Designing a minibinder against an Arm DNA-binding domain

Target, an Arm DNA-binding domain-containing protein from the Bacteroidota/Chlorobiota group: METTIKIFLRTDNTNIDGSNMLYLLFTSKRKLKKISLGINVKAKDWDANKTKVKKSDIGYLRKNKYLRAYHEKAQKIIDKYFFEDIPLSVNEFERNFKNNS

Starting binder, 89 residues: NITLEELDEHASQFVDRVLAEYRGLDGRVDRAELRALAEQIEEFGKHFQAQVRRLKRRGVDADEVDEVEKKYLQRFSAARVAIGARLAQ

Structure prediction before any mutation:
Amino acid sequence: METTIKIFLRTDNTNIDGSNMLYLLFTSKRKLKKISLGINVKAKDWDANKTKVKKSDIGYLRKNKYLRAYHEKAQKIIDKYFFEDIPLSVNEFERNFKNNS
Amino acid sequence: NITLEELDEHASQFVDRVLAEYRGLDGRVDRAELRALAEQIEEFGKHFQAQVRRLKRRGVDADEVDEVEKKYLQRFSAARVAIGARLAQ
Repeated sequence: METTIKIFLRTDNTNIDGSNMLYLLFTSKRKLKKISLGINVKAKDWDANKTKVKKSDIGYLRKNKYLRAYHEKAQKIIDKYFFEDIPLSVNEFERNFKNNS
Repeated sequence: NITLEELDEHASQFVDRVLAEYRGLDGRVDRAELRALAEQIEEFGKHFQAQVRRLKRRGVDADEVDEVEKKYLQRFSAARVAIGARLAQ
């Protein structure tokens, strides 16, 4: 278990409207990188156990679609580097994650 | 040079992620997402089988490689069947 992905709500920097930003946490070989996903949701509308925005958020369908797409993008990067047998650092992951659609 | 152990671990992590995503998807409202998940399984399976062939060409014990391959191909197939059944409702 050398590589993990987790989407989490960052609660230590709350927006003026009471919402918080969702981040992707990438972990590899005792190093980690947190990447902003540009999606805001209030804590009451976030289901951490299911990694989903609740129906109480008016934009929940669009937000959940983006979250699934981001998770898929992250998985594709990890798989590519694994099967090509190329080392994947946290910085290299971030570069690929931010530059590819 | 991916080892058999590394392949086993990576495939295990993939299956865990697929199962977690599958449990969160609804057959009526998440149809495109379910189809995309099935495509991810198929694509991973192609890379997985290519790596199985490479391990055998490198001389890794064929019986050990076959055991790992059989385990994950069964899991990939079961997951794609389950997704298909959910899409059919």

The target site is largely helical, running from Tyr60 to Phe83, with additions from the N-terminus and nearby loops. It mixes charged residues such as Arg68, Glu72 and Asp79 with the aromatic pair Phe82 and Phe83. The binder meets it mainly through its first two helices. All structures and effects here come from prediction, and none has been confirmed by experiment. Each mutant is made from, and compared with, the template, meaning the best binder so far.

The first mutant changes Glu9 to Pro in helix 1, where the glutamate rests on target Met1 and hydrogen-bonds to its backbone. Computed binding is essentially unchanged, and the template stays. Proline has no lasting contact with the target, which suggests that this link to the N-terminus contributes little.

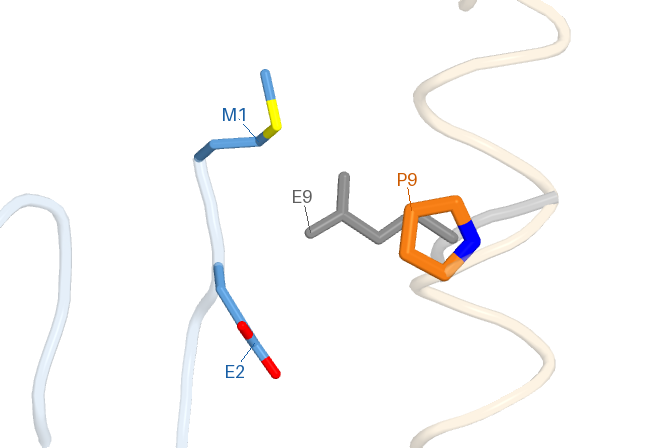
Glu9 to Pro near target Met1 and Glu2, with the old side chain gray, the new one orange and target residues blue. In every panel, a dashed line is a polar contact in that particular model; some don't hold up in repeat predictions, and the text doesn't count them.

Next come Arg23 to Glu and Leu25 to Tyr. Arg23 has no regular partner on the target, while Leu25, in the loop after helix 1, grazes target Lys52 and Arg68. The modelled interface improves, and this mutant becomes the template. Glu23 makes no steady contact either, but Tyr25 lies against target Arg68. Aromatic rings pair well with arginine's flat guanidinium group, so tyrosine is the likelier contributor, though the changes are not separated.

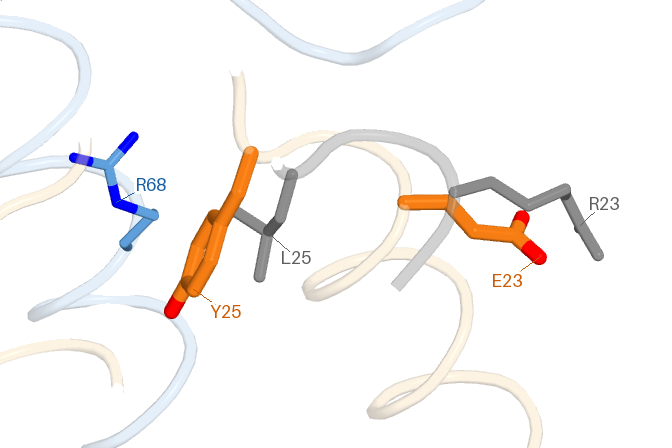
Leu25 to Tyr and Arg23 to Glu, with target Arg68.

Val29 to Ser is then paired with Gln40 to Phe. The valine brushes target Arg68, and the glutamine, in helix 2, only skims target Glu72, Gln75 and Lys76. Predicted affinity falls, so neither is kept. Ser29 loses touch with the target. Phe40 settles against target Gln75, while binder Phe14 loses that same partner. A purely nonpolar ring may suit this polar patch poorly, but the serine could also be responsible.

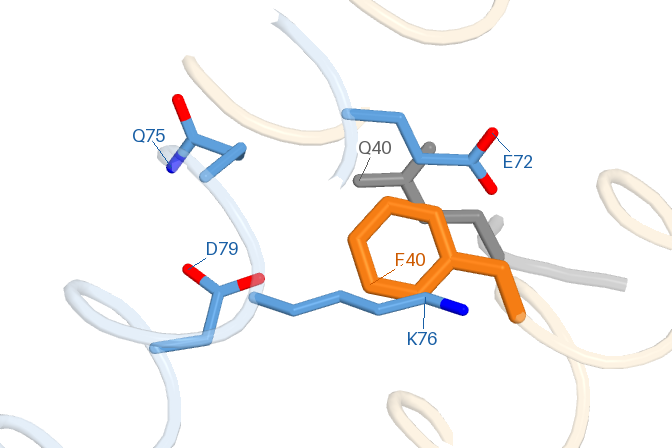
Gln40 to Phe among target Glu72, Gln75, Lys76 and Asp79.

Arg17 to Val replaces a helix 1 residue that lies along target His71 and Gln75 and hydrogen-bonds to Gln75 and the Thr3 backbone. The change is predicted to stabilize the complex and enters the template. Valine retains only nonpolar contact with target Gln75. The contacts alone do not explain the gain; perhaps a compact side chain fits more easily than a long, flexible one that is costly to immobilize.

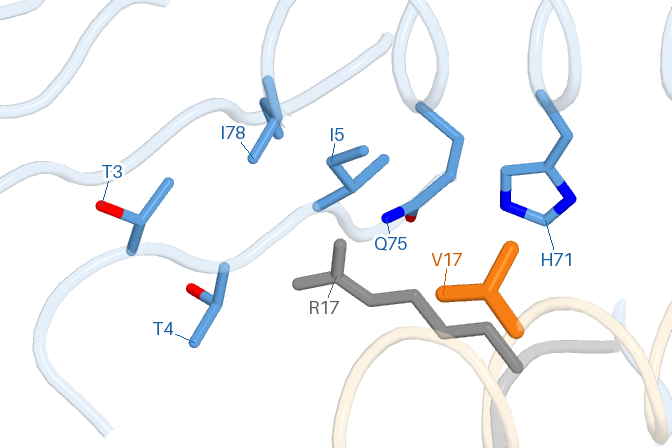
Arg17 to Val beside target Thr3, Thr4, Ile5, His71, Gln75 and Ile78.

Gln40 to Gly removes the side chain that lightly meets target Glu72, Gln75 and Lys76. Computed binding goes down sharply, and the mutant is discarded. Glycine makes no stable contact, and binder Phe14 comes away from target Gln75. Since the glutamine touched so little, the damage may come partly from glycine's tendency to loosen a helix.

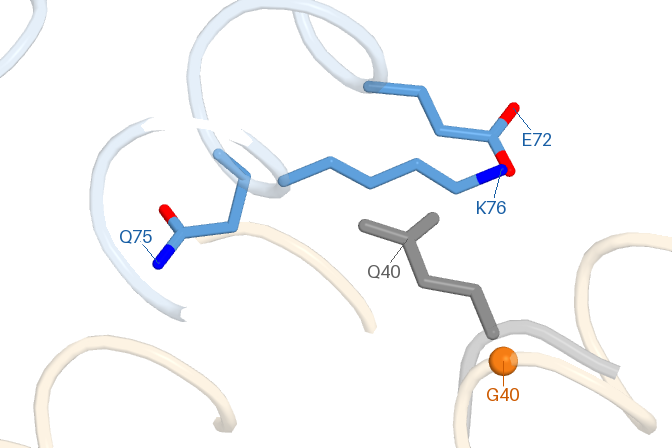
Gln40 to Gly opposite target Glu72, Gln75 and Lys76.

Another mutant combines Glu33 to Arg with Ala36 to Glu, both in helix 2. Glu33 forms a salt bridge with target Arg68 and leans on Lys65, and Ala36 just reaches target Glu72. The modelled interface deteriorates, leaving the template as it is. Arg33 touches target Ala69 but loses the bridge, and Glu36 puts negative charge beside target Glu72. Both changes oppose the local charges, so either could account for the loss.

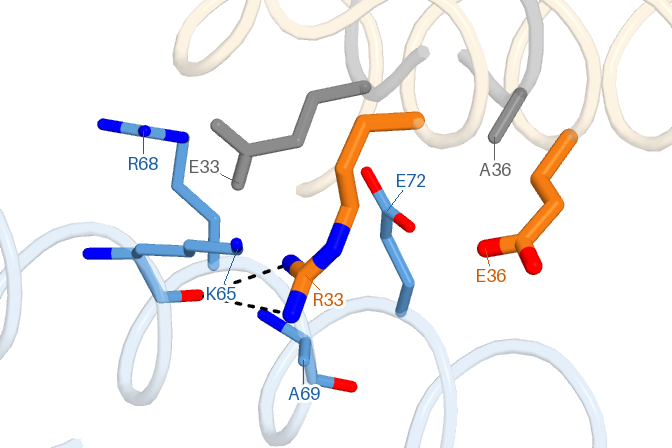
Glu33 to Arg and Ala36 to Glu, with target Lys65, Arg68, Ala69 and Glu72.

Glu21 to Asn and Tyr25 to Leu alter residues that sit against target His71 and Arg68, respectively. Predicted affinity holds about level, and the template is retained. Asn21 hydrogen-bonds to target His71 and the Arg68 backbone, and Leu25 still contacts Arg68. The new bonds may offset the missing ring, or the ring may matter only modestly here.

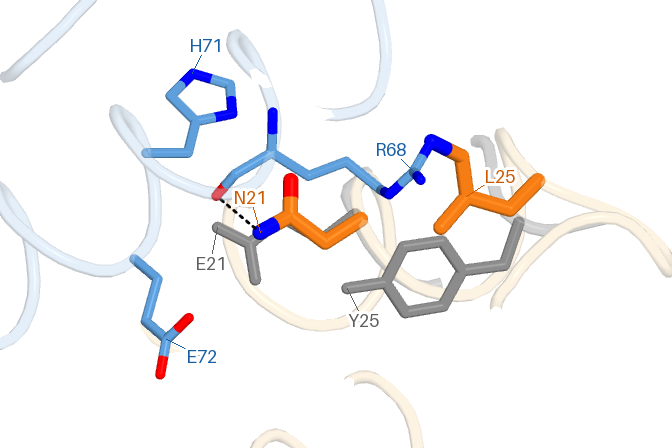
Glu21 to Asn and Tyr25 to Leu near target Arg68, His71 and Glu72.

Asp30 to Glu comes with Gln40 to Tyr. The loop aspartate has a salt bridge to target Lys65, and the glutamine still only skims target Glu72, Gln75 and Lys76. Computed binding goes up, and both changes are carried forward. Glu30 preserves the bridge, while Tyr40 lies against target Lys76 and hydrogen-bonds to Asp79. The hydroxyl, which phenylalanine lacks, plausibly lets a ring suit this polar patch, although Glu30 may share the credit.

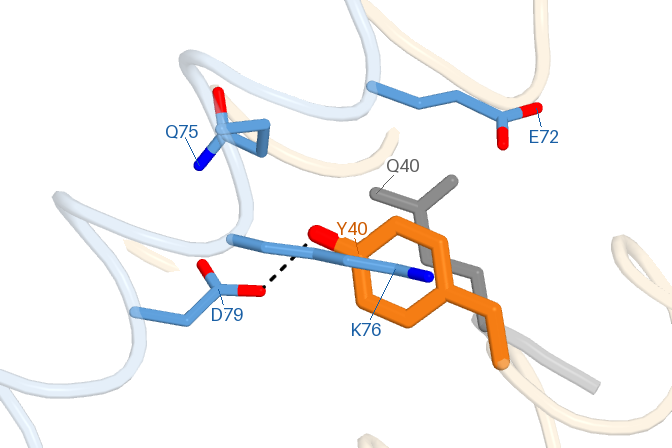
Gln40 to Tyr with target Glu72, Gln75, Lys76 and Asp79.

Tyr25 to Trp is tried together with Glu33 to Phe. In this template Tyr25 contacts target Lys52, Asn64 and Arg68 and hydrogen-bonds to Arg68, the salt-bridge partner of Glu33. The pair is predicted to destabilize the complex severely and is dropped. Trp25 keeps the same neighbors and Phe33 rests on target Arg68, but the hydrogen bond and bridge are gone. Nonpolar contact apparently cannot replace the arginine's polar partners.

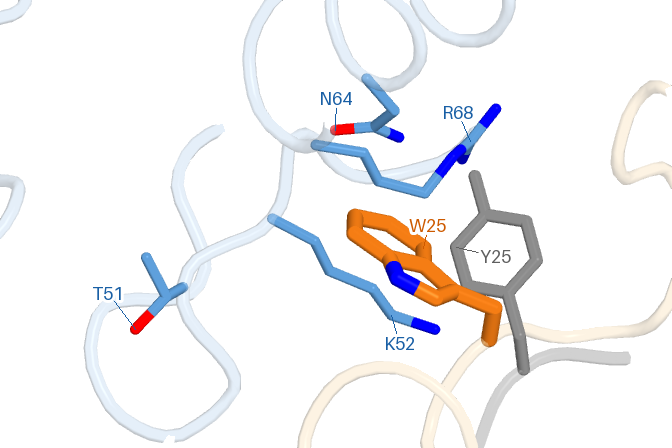
Tyr25 to Trp beside target Thr51, Lys52, Asn64 and Arg68.

The following mutant carries Glu21 to Leu and Phe48 to Tyr. Glu21 now lies on target Arg68 and hydrogen-bonds to His71, while Phe48 hardly reaches target Phe83. The modelled interface is neither better nor worse, so the template stands. Leu21 spreads across target Arg68, His71 and Glu72, and Tyr48 remains peripheral. Position 21 seems able to trade a hydrogen bond for nonpolar contact.

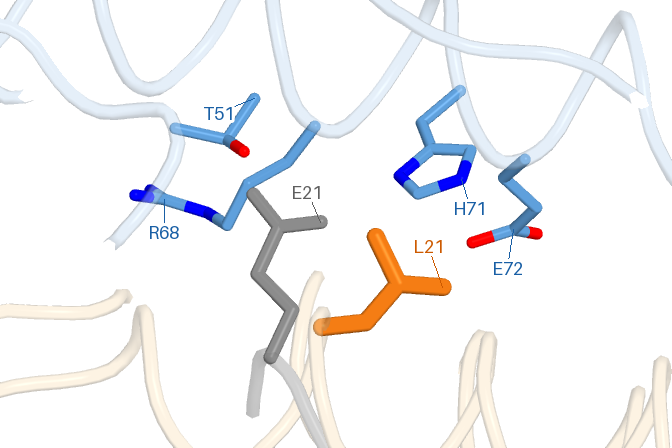
Glu21 to Leu near target Thr51, Arg68, His71 and Glu72.

Arg28 to Pro and Gln51 to Leu act at opposite ends of the site, where the loop arginine touches target Leu61 and the helix 2 glutamine touches target Phe83. Predicted affinity rises, making this the new template. Pro28 has no steady target contact, whereas Leu51 nestles against both Phe82 and Phe83 of the target. Leucine is a natural match for that hydrophobic pair, though proline may also help by stiffening the loop.

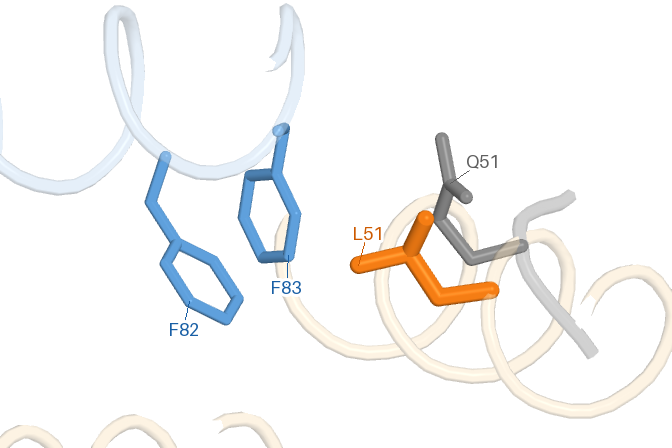
Gln51 to Leu against target Phe82 and Phe83.

Tyr40 to Trp enlarges a ring that contacts target Glu72 and Lys76 and hydrogen-bonds to Asp79. The modelled interface deteriorates markedly, and tyrosine stays. Trp40 adds contact with target Gln75 but loses the Asp79 bond, and binder Gln13 and Val17 part from target Ile5. This single change supports a role for the hydroxyl, and suggests that extra bulk disturbs the seating of helix 1.

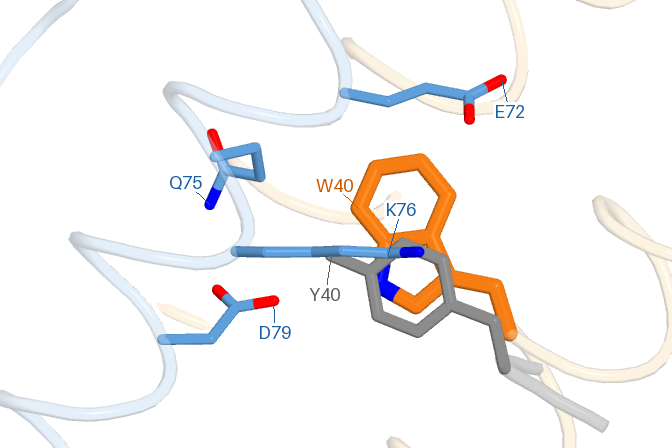
Tyr40 to Trp among target Glu72, Gln75, Lys76 and Asp79.

Phe44 to Arg and His47 to Glu change helix 2 residues that both press on target Phe83, with Phe44 also covering Asp79. Computed binding goes down steeply, so the template is kept. Both new side chains still reach target Phe83, and Arg44 even forms a salt bridge with Asp79. That bridge probably cannot repay the cost of putting charges in place of rings beside a hydrophobic residue.

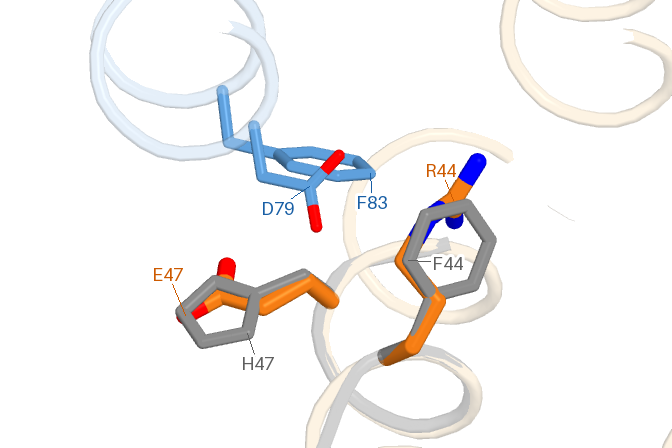
Phe44 to Arg and His47 to Glu, with target Asp79 and Phe83.

Tyr22 to Phe accompanies Leu51 to Met. The tyrosine is only marginally in contact with target Arg68, while the leucine sits on target Phe82 and Phe83. No clear shift in predicted affinity follows, and the template remains. Phe22 is equally marginal, and Met51 merely grazes target Phe83. Leucine's snug fit therefore appears not to be essential, which tempers the credit it can take for the earlier gain.

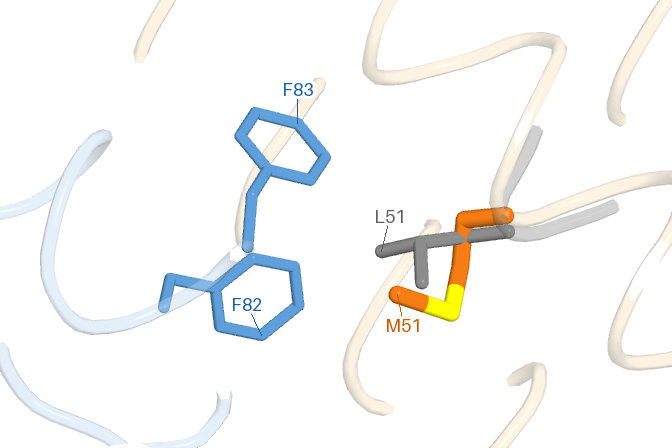
Leu51 to Met beside target Phe82 and Phe83.

In helix 1, Glu9 to Tyr is combined with Phe14 to His. Glu9 contacts target Met1 and bonds to its backbone, and Phe14 lightly touches target Gln75 and Asp79. Predicted affinity falls a long way, and both are rejected. Tyr9 bonds to the target Thr3 backbone instead, His14 stays in faint contact, and binder Gln13 and Tyr25 lose their bonds to the target backbone. Since proline was tolerated at position 9, losing glutamate is an unlikely cause. Tyrosine's bulk may intrude, or histidine may weaken the binder's own hydrophobic packing.

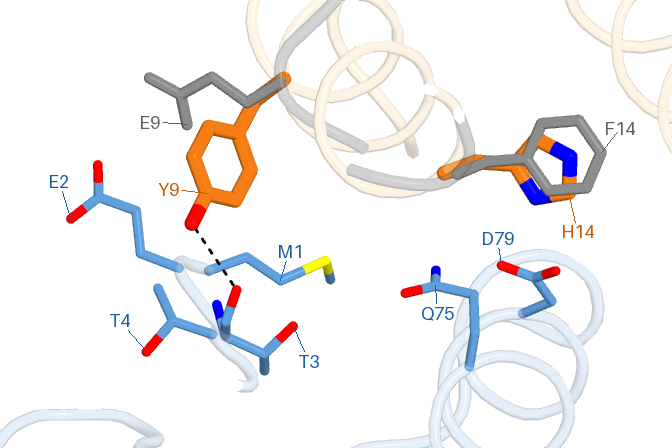
Glu9 to Tyr and Phe14 to His, with target Met1, Glu2, Thr3, Thr4, Gln75 and Asp79.

Tyr25 to Leu returns, now with Glu33 to Gln. Here Tyr25 hydrogen-bonds to the target Leu61 backbone and lies against Asn64, Lys65 and Arg68, while Glu33 bridges to Arg68. The changes are predicted to destabilize the complex and are not adopted. Leu25 touches only target Arg68, and Gln33 rests on Lys65 with no salt bridge. Leucine came at no net cost in an earlier pairing, so the lost charge is the stronger suspect, although tyrosine has more contacts to lose in this template.

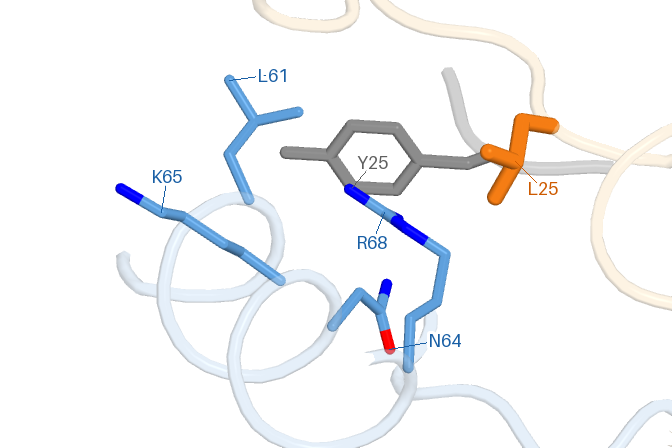
Tyr25 to Leu near target Leu61, Asn64, Lys65 and Arg68.

The best design overall is the template carrying Val17, Glu23, Tyr25, Pro28, Glu30, Tyr40 and Leu51. Its computed binding is far above that of the starting binder, and its interface is predicted with confidence.

Final binder: NITLEELDEHASQFVDVVLAEYEGYDGPVERAELRALAEYIEEFGKHFQALVRRLKRRGVDADEVDEVEKKYLQRFSAARVAIGARLAQ

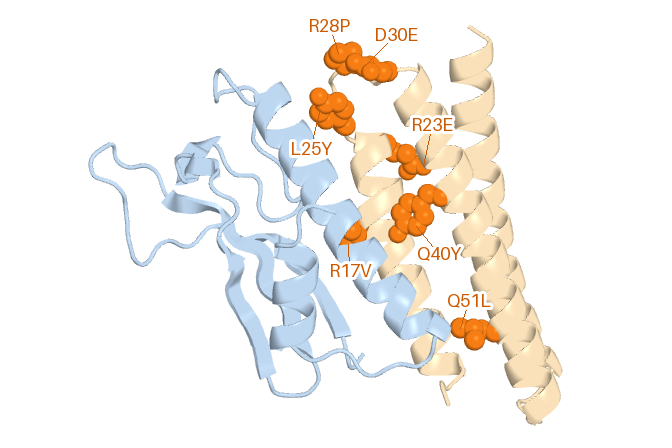
The whole final complex, with the target pale blue, the binder pale orange and side chains that differ from the start as orange spheres.

The predictions favor a binder that matches each part of this site separately. Around target Phe82 and Phe83, they favor hydrophobic or ring-bearing side chains: Ile2, Leu7, His10, Phe44, His47 and leucine or methionine at 51. In the polar middle they favor tyrosine at binder position 40, lying along target Lys76 and bonding to Asp79, and compact valine over arginine at 17. At target Arg68 they favor glutamate at binder position 33, with Tyr25 alongside. Every mutant lacking that glutamate fares worse, though each carries another change too. Binder position 21 appears permissive.

The predictions argue against glycine or tryptophan at binder position 40, charges at 44 and 47 together, and the pairing of Tyr9 with His14. An acid facing target Glu72 and a base facing target Arg68 also look best avoided. An added contact, even a salt bridge, does not by itself mean stronger predicted binding.